Reading a nanobody interface on archaeal ribosomal protein L30, one replacement at a time

The target is the 50S ribosomal protein L30 from Archaea, a protein of the large ribosomal subunit; the chain used here may be one domain of it. The binder is a nanobody, a single antibody domain that usually meets its target through three loops, CDR1, CDR2 and CDR3, held on a framework. Residues are numbered sequentially along each chain as shown.

The target sequence is: MKIAIVKVRGRRNISPRIAKTLELLNLERTNNCVVIEDTPQNMGMVQVCKDYITYGPIGEKTLFELLRKRGEKGGRKLREVMEEEEIKQATSKIMHEEKVQNFADPVFRLHPPGKGYKNIKKPAPEGDLGRRNEMDSLVKKMM

The starting nanobody sequence is: QVQLQESGGGLVQPGGSLRLSCAASGTIDGSFRMGWYRQAPGKERELVASILGSSITFYAESVEGRFTISRDNVKNTLYLQMNSLKPEDTAMYYCRDGFTRSWGQGTQVTVSS

Folding the sequences together gives this model.
């Protein structure tokens, strides 16, 4: 199953283990987003970083809009170098088995969400950290 | 800058086959997308097939299962194998490099009895 992961906060004094794990996930900058499979390995890395990220299932429609609006390859927007139908087919392939990096750069640089985050120091639903069921709505606010 | 030259078009009967080639001169990013488009008289240019890198392919629904796109990154050449051709496949066929967005001059494919 594909999940989206967003880095919601940064700290100067992140432990070396957490900092390295964020780097391996391509989540070095706040508001960066990645879309990856929920493998045991990836979920292990997510748990190491739980105090700095939010994550959850991403829907096909949301991934399509993410690729179309924010996807890049080689310094170009995907929508400048791919037809919309190709982006739809790429989205379907990613939702089934392919990796984002087969089609685009592996990280999406997003804006902060409209109206900002609730609380970057507390877990959902009171704050923004950790697993959430409504990941699509967050990602849409950040496009 | 890249220059693209299509070849292999022609007149063929329904059910026939043609193989289009697109030779690229200049610098091509072999990891990047290339594609075939077609334009029939009075219609907009439409995507027929594209390939990303050497193996990830995309096809229009109207040609799925009949056409095969491939590329040879050593020769900088893009191919379109067209089988089971139909009169509605009649069009000018264009090659396009996705990175530079360059177009070739086109090659005519005419399917008629």
């Amino acid at each position: 199953m594909k999940i989206a992961i967003v880095k919601v906060r940064g700290r100067r004094n992140i432990s070396p283990r957490i900092a390295k794990t964020l780097e391996l996930l391509n989540l070095e900058r706040t508001n960066n987003c990645v879309v990856i499979e929920d493998t045991p390995q990836n979920m292990g890395m997510v748990q190491v970083c739980k105090d700095y990220i939010t994550y959850g299932p991403i829907g096909e429609k949301t991934l399509f809009e993410l690729l179309r609006k924010r996807g890049e390859k080689g310094g170009r927007k995907l929508r400048e170098v791919m037809e919309e139908e190709e982006i739809k087919q790429a989205t379907s392939k990613i939702m089934h088995e392919e990796k984002v990096q087969n089609f685009a750069d592996p990280v999406f640089r997003l804006h902060p969400p409209g109206k900002g985050y609730k609380n970057i120091k507390k877990p959902a639903p009171e704050g923004d950290l950790g697993r959430r069921n409504e990941m699509d709505s967050l990602v849409k606010k950040m496009m | 800058q890249v220059q693209l030259q299509e070849s292999g078009g022609g007149l063929v009967q329904p059910g026939g086959s043609l193989r289009l080639s697109c030779a690229a001169s200049g610098t091509i990013d072999g990891s990047f997308r290339m594609g075939w488009y077609r334009q029939a008289p009075g219609k907009e240019r439409e995507l027929v097939a594209s390939i990303l890198g050497s193996s990830i392919t995309f096809y229009a629904e109207s040609v799925e299962g009949r056409f095969t796109i491939s590329r040879d990154n050593v020769k900088n050449t893009l191919y379109l194998q067209m089988n089971s051709l139909k009169p509605e496949d009649t069009a000018m066929y264009y090659c396009r490099d996705g990175f530079t967005r360059s177009w070739g001059q086109g090659t005519q494919v005419t399917v008629s009895s």

The site on the target combines helical residues (Glu80, Val81, Glu86, Gln89, Ala90, Lys93, Asn102, Phe103) with loop residues (Lys73, Gly74, Arg76, Met82, Glu83, Glu98). It is a mixed surface: several acids, a few bases, and some greasy patches between them. A binder can therefore use charge, hydrogen bonds and nonpolar contact, provided each falls in the right place. Both the structures and the binding outcomes below are computed by a structure prediction model; none of them is measured in an assay.

Each candidate is made from the best design so far and compared with it. At the outset that is the starting nanobody, for which the model settles on no reliable placement against the target.

The first candidate carries F58S, in CDR2. With no reliable placement, Phe58 of the binder has no contacts we can name. All told, the F58S variant is predicted to bind the target more weakly. Ser58 has no dependable contacts either, so the structures do not explain the drop. We can note only that serine gives up a large aromatic surface. The starting design stays the best so far.

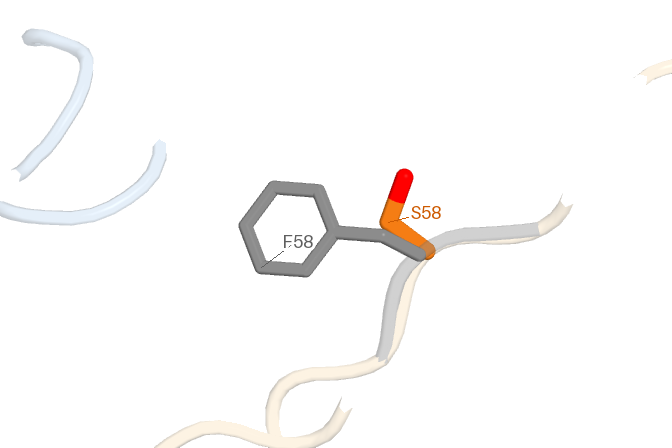
Close-up of F58S, old side chain gray and new one orange, with the old binder laid onto the new pose and no target residue close enough to be drawn. In every panel, a dashed line is a polar contact in that particular model; only those that persist from model to model count as bonds in the text.

The next candidate carries R33P, in CDR1. Arg33 also starts with no dependable contacts. The R33P variant is predicted to engage the target far more strongly than the starting design does. The binder now has a trustworthy placement, with Pro33 resting against Met82 and Glu86 of the target. A compact nonpolar residue plausibly suits the side chain of Met82. Why arginine does so much worse beside an acidic patch is not something the contacts reveal. R33P is carried forward.

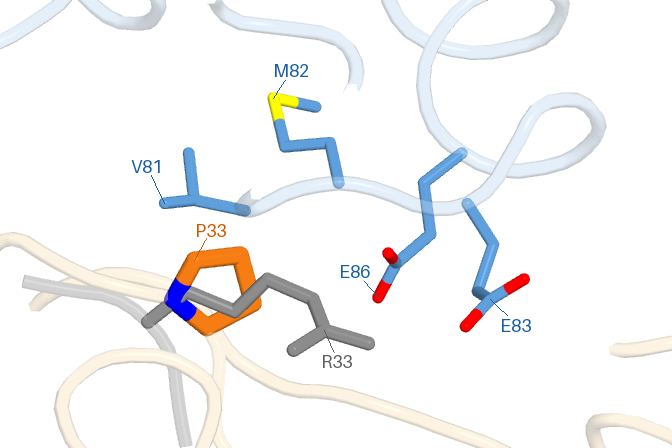
Close-up of R33P, with target residues Val81, Met82, Glu83 and Glu86 drawn in blue.

Now consider L52Q, in CDR2. In the best design so far, Leu52 lies against the target's Phe103, one nonpolar side chain on another. Predicted binding after L52Q is worse than that of the best design so far. Gln52 makes only glancing contact with Lys73, Met82, Asn102 and Phe103. Elsewhere in the binder, Pro33 shifts from Met82 to Val81, while Leu47 reaches Glu83 and Ile56 reaches Asn102. The likely reason is that a polar side chain is a poor partner for Phe103. Leu52 stays.

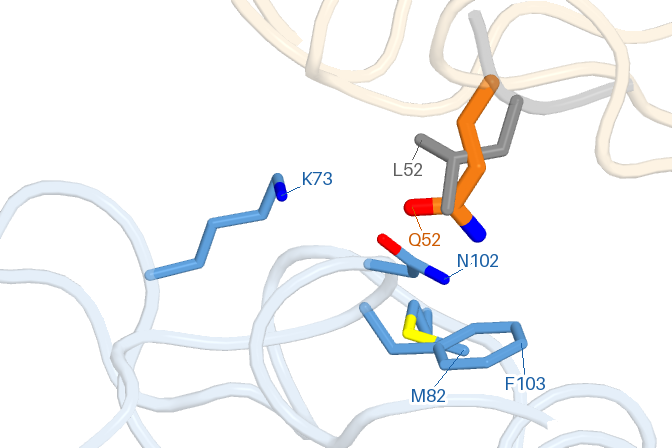
Close-up of L52Q, with target residues Lys73, Met82, Asn102 and Phe103 drawn.

The following candidate carries T57I, also in CDR2. Thr57 contributes through its backbone, which hydrogen-bonds to the target's Lys93; its side chain has no listed contact. For binding to the target, T57I is predicted to be harmful. Yet Ile57 keeps the same backbone bond, and no other contact changes. The contacts do not explain this result, and it is better to say so than to invent a cause. Thr57 is retained.

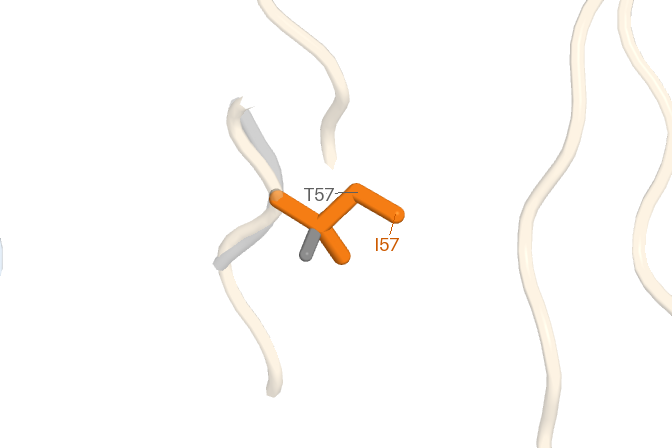
Close-up of T57I, where no target residue is close enough to be drawn.

The same position is tested with T57E, which puts a negative charge where threonine had none. The starting point is again the backbone hydrogen bond to Lys93. All told, the T57E variant is predicted to bind the target about as well as before. Glu57 keeps that bond, and Ile56 next to it gains contact with Asn102. Since the shared bond comes from the backbone, it is reasonable that it survives a change of side chain. With no clear gain, the best design so far is unchanged.

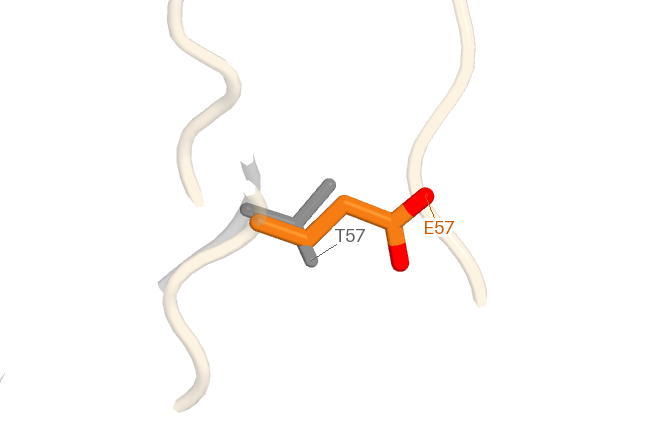
Close-up of T57E, where no target residue is close enough to be drawn.

The next candidate makes two replacements, F32Y in CDR1 and F99E in CDR3. Phe32 touches Val81 of the target, while Phe99 offers a backbone hydrogen bond to Arg76. The doubly changed binder is predicted to engage the target more strongly than the best design so far. Tyr32 still touches Val81, and adds contact with Lys73 and a side-chain hydrogen bond to that residue's backbone. Glu99 keeps the backbone bond to Arg76. Tyrosine's hydroxyl allows a bond that phenylalanine cannot make, which may help, but the pair was changed together and the gain cannot be divided between them. Both are carried forward.

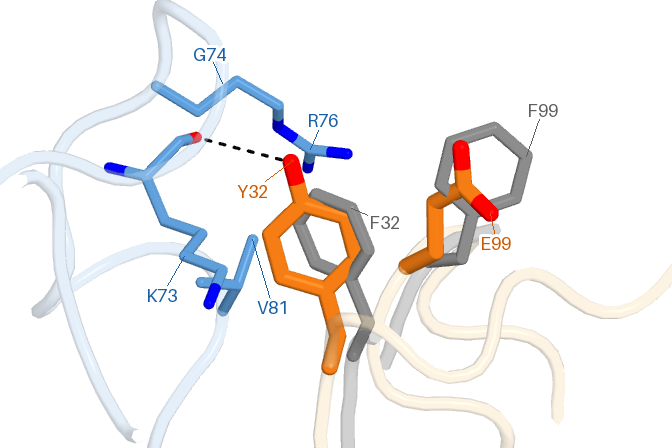
Close-up of F32Y and F99E, with target residues Lys73, Gly74, Arg76 and Val81 drawn.

Another pair follows: S31A in CDR1 and F58Y in CDR2. Ser31 only grazes Lys73. Phe58, now reliably placed, is surrounded by Met82, Glu86, Gln89, Ala90, Lys93 and Phe103 of the target. Predicted binding after S31A and F58Y is far worse than that of the best design so far. Ala31 grazes Lys73 just as serine did. Tyr58 touches only Glu85, Glu86 and Gln89, and the backbone bond from the binder's Tyr59 to Gln89 is lost, although Arg101 gains contact with Val81. The extra hydroxyl may fit poorly in a largely nonpolar pocket, though the pairing leaves this unproven. Neither replacement is kept.

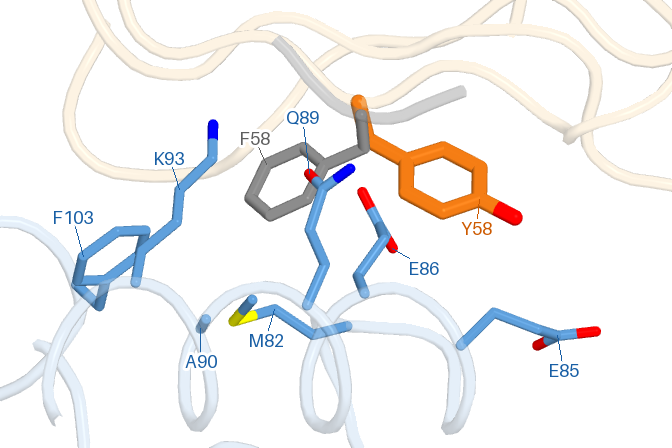
Close-up of F58Y, with target residues Met82, Glu85, Glu86, Gln89, Ala90, Lys93 and Phe103 drawn.

Position 31 returns alone with S31I. Serine there has only its slight contact with Lys73. For binding to the target, S31I is predicted to be beneficial. Ile31 makes fuller contact with Lys73. Nearby, Tyr32 adds a side-chain hydrogen bond to the backbone of Gly74 and touches Arg76, while Arg101 touches Val81. A larger nonpolar side chain can cover more of the long carbon chain of a lysine, which is a plausible source of the gain. S31I joins the best design so far.

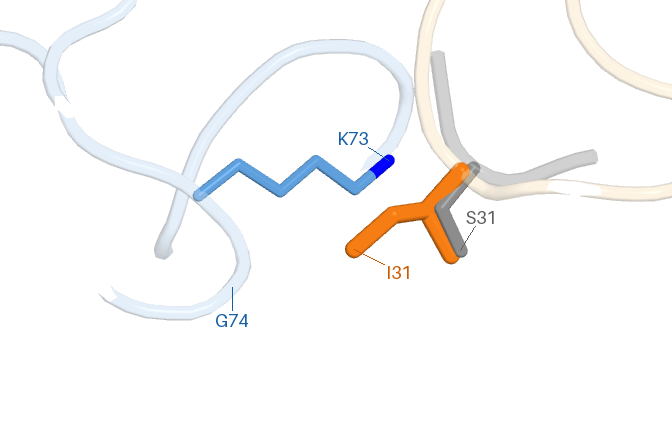
Close-up of S31I, with target residues Lys73 and Gly74 drawn.

The next candidate carries P33D. Pro33 sits against Met82 and Glu86. All told, the P33D variant is predicted to bind the target far more weakly. The model no longer finds a dependable placement, so Asp33 has no contacts to describe. Aspartate brings a negative charge toward Glu86, and like charges repel, which probably contributes. Proline stays at 33.

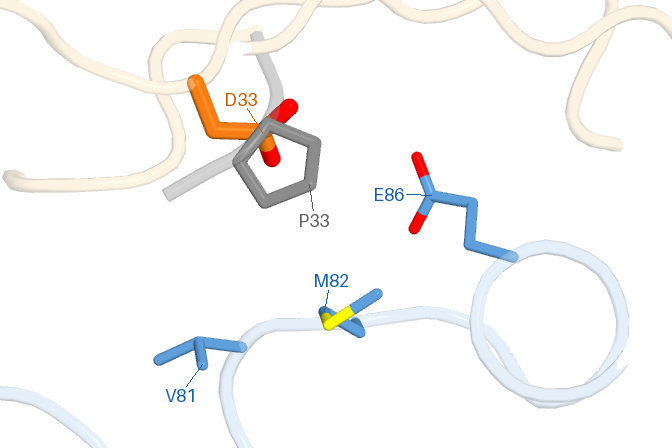
Close-up of P33D, the variant laid onto the earlier design's pose, with target residues Val81, Met82 and Glu86 drawn.

Two replacements come next, I56K in CDR2 and R101Q in CDR3. Ile56 touches Lys93, Asn102 and Phe103. Arg101 forms a salt bridge, a pairing of opposite charges, with Glu83; it also touches Val81 and hydrogen-bonds to that residue's backbone. This double variant is predicted to engage the target far less strongly than the best design so far. Lys56 does gain a salt bridge with Glu98 and keeps Asn102 and Phe103. Gln101 only hydrogen-bonds to the backbone of Glu80. Leu47 loses Glu83, and the backbone bond from Thr57 to Lys93 disappears. An uncharged glutamine cannot replace arginine's salt bridge, a likely part of the loss, but the two effects are not separated. Ile56 and Arg101 both stay.

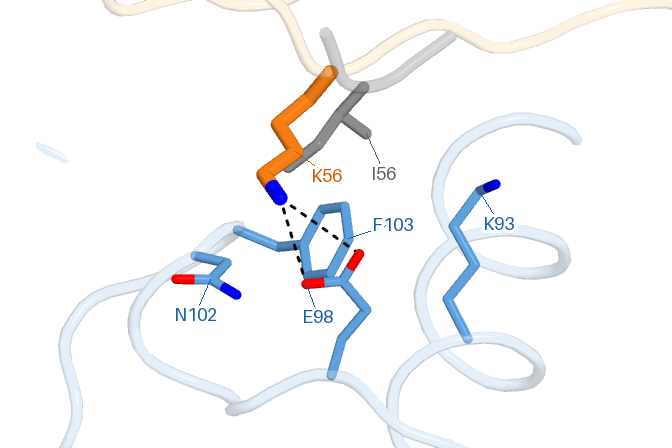
Close-up of I56K, with target residues Lys93, Glu98, Asn102 and Phe103 drawn.

Consider F58N, a single replacement in CDR2. Phe58 at this stage touches Glu86, Gln89, Ala90, Lys93 and Phe103. Predicted binding after F58N is far worse than that of the best design so far. No reliable placement remains, and Asn58 has no contacts to report. Asparagine is small and polar, so it probably cannot fill the space that the aromatic ring occupies. Phe58 is kept.

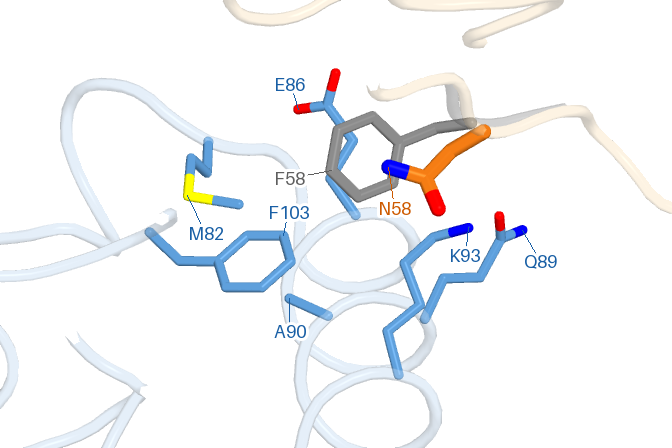
Close-up of F58N, the variant laid onto the earlier design's pose, with target residues Met82, Glu86, Gln89, Ala90, Lys93 and Phe103 drawn.

The next candidate combines T57M and Y59F, both in CDR2. Each old residue gives the target a backbone hydrogen bond, Thr57 to Lys93 and Tyr59 to Gln89. For binding to the target, T57M with Y59F is predicted to be inconsequential. Met57 and Phe59 preserve both bonds. That fits their backbone origin, though offsetting effects within the pair cannot be excluded. The best design so far stands.

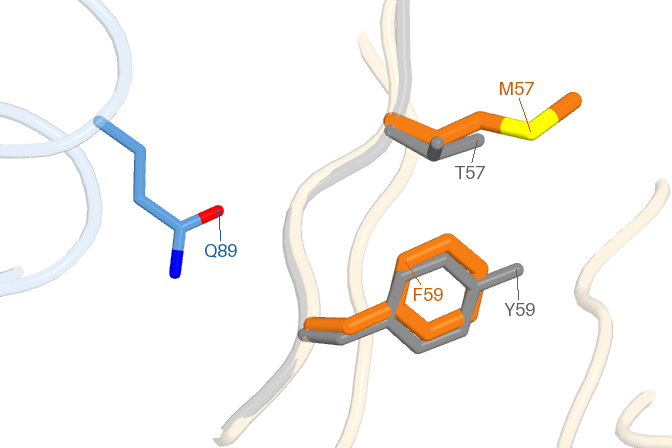
Close-up of T57M and Y59F, with target residue Gln89 drawn.

Now T57V is paired with F58L. Thr57 has its backbone bond to Lys93, and Phe58 its broad contact with Glu86, Gln89, Ala90, Lys93 and Phe103. All told, the T57V and F58L variant is predicted to bind the target far more weakly. Val57 only brushes Lys93, without the bond. Leu58 keeps Glu86, Gln89 and Lys93 but misses Ala90 and Phe103. The disturbance spreads: Tyr37 loses its hydrogen bond to Glu83, Leu47 trades Glu83 for Glu85, and Ile56 leaves Lys93, while Ser50 gains Glu86 and Arg101 bonds to the backbone of Glu80. Leucine is nonpolar but smaller than phenylalanine and lacks its ring, which may explain part of the loss. Neither replacement is adopted.

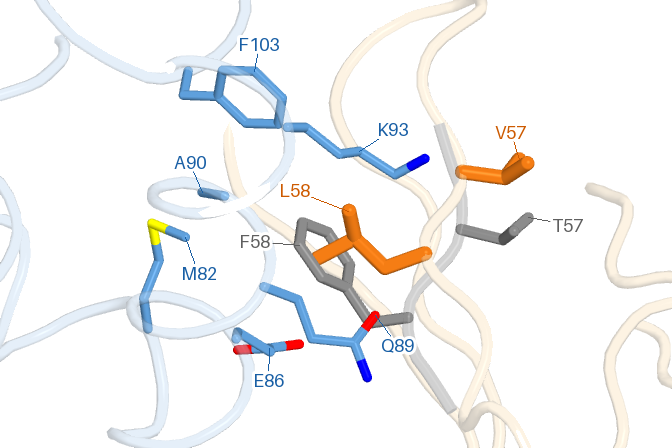
Close-up of F58L and T57V, with target residues Met82, Glu86, Gln89, Ala90, Lys93 and Phe103 drawn.

Position 32 is examined alone with Y32L. Tyr32 touches Lys73, Arg76 and Val81, and its side chain hydrogen-bonds to the backbone of Lys73 and Gly74. The Y32L variant is predicted to engage the target less strongly than the best design so far. Leu32 still touches Lys73 and Val81, but the hydrogen bonds and the contact with Arg76 are gone. Leucine has no hydroxyl with which to make such bonds, the probable reason for the loss. Tyr32 remains.

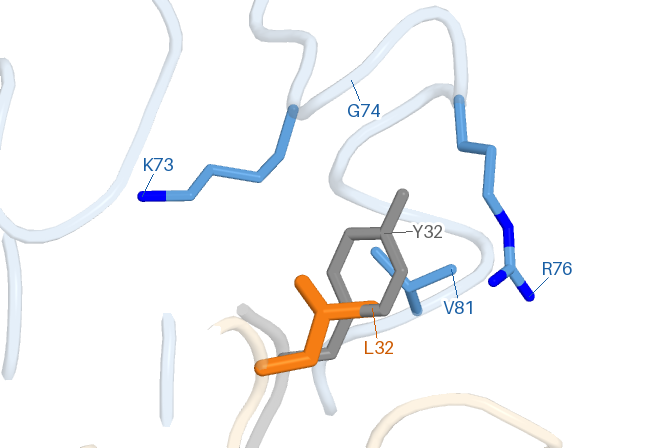
Close-up of Y32L, with target residues Lys73, Gly74, Arg76 and Val81 drawn.

Another CDR1 pair is I31R with P33M. Ile31 covers Lys73, and Pro33 meets Met82 and Glu86. Predicted binding after I31R and P33M is far worse than that of the best design so far. Arg31 finds no lasting contact, and Met33 touches Met82 alone. Tyr32 gives up its bonds to Lys73 and Gly74 and its contact with Arg76, bonding instead to the backbone of Phe103. Arginine near Lys73 sets two positive charges against each other, a plausible contributor, but the share due to methionine is unknown. Ile31 and Pro33 are kept.

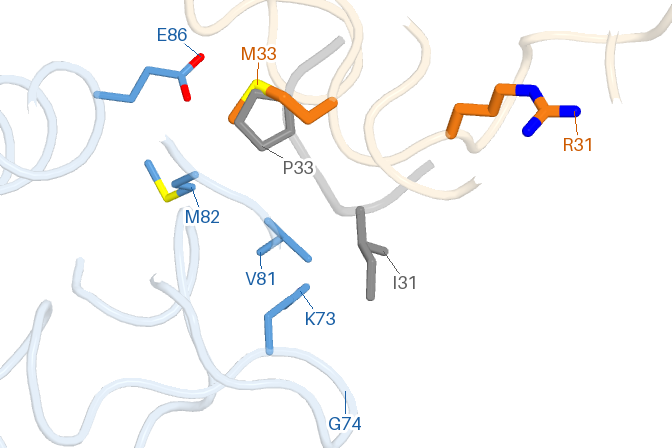
Close-up of P33M and I31R, with target residues Lys73, Gly74, Val81, Met82 and Glu86 drawn.

The next candidate joins T57D in CDR2 with R96Q in CDR3. Thr57 has its backbone bond to Lys93, and Arg96 forms a salt bridge with Glu83. For binding to the target, T57D with R96Q is predicted to be very harmful. Neither new residue has a dependable position. Glutamine carries no charge to pair with Glu83, which may matter, but the candidate does not show which replacement does the damage. Both old residues stay.

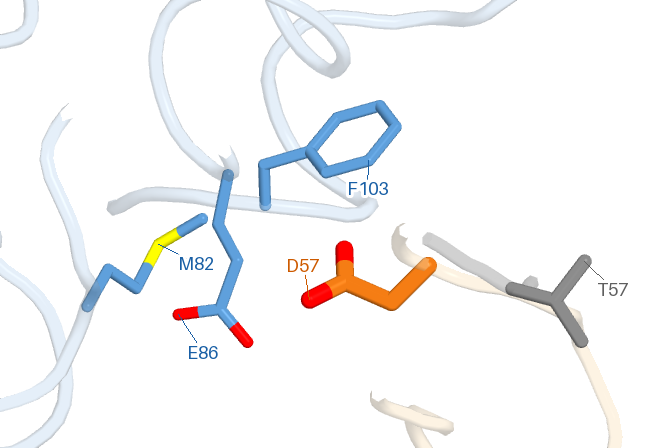
Close-up of T57D, the variant laid onto the earlier design's pose, with target residues Met82, Glu86 and Phe103 drawn.

That was the last candidate. The overall best is the starting nanobody with S31I, F32Y, R33P and F99E, and it is predicted to bind far more strongly than the start.

The final nanobody sequence is: QVQLQESGGGLVQPGGSLRLSCAASGTIDGIYPMGWYRQAPGKERELVASILGSSITFYAESVEGRFTISRDNVKNTLYLQMNSLKPEDTAMYYCRDGETRSWGQGTQVTVSS

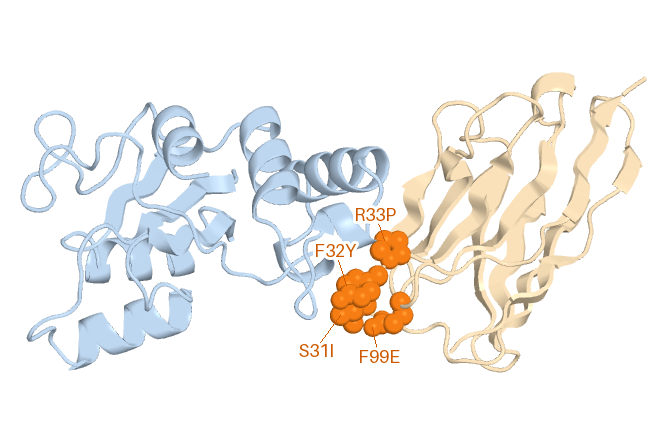
The whole final complex, target pale blue and binder pale orange, with the side chains that differ from the start shown as orange spheres.

What does this target want from a binder? In CDR2, the predictions favor phenylalanine at 58, against Glu86, Gln89, Ala90, Lys93 and Phe103. Asparagine alone is very costly there, and tyrosine and leucine appear only in losing pairs. Leucine at 52 suits Phe103 better than glutamine does. In CDR1, the predictions favor isoleucine over serine at 31, tyrosine over leucine at 32 and proline at 33, where both arginine and aspartate fare far worse.

Around Glu83, the design uses arginines at 96 and 101. Keeping those positive charges looks sensible, though each was replaced only alongside another residue. The same caution applies to isoleucine at 56. Position 57 mainly supplies a backbone bond to Lys93: glutamate is tolerated, isoleucine is not, and the contacts do not say why. The predictions advise against polar side chains facing Phe103, an acid beside Glu86 and, more tentatively, a positive charge beside Lys73. A new salt bridge, like the one from Lys56 to Glu98, is no guarantee of a better binder.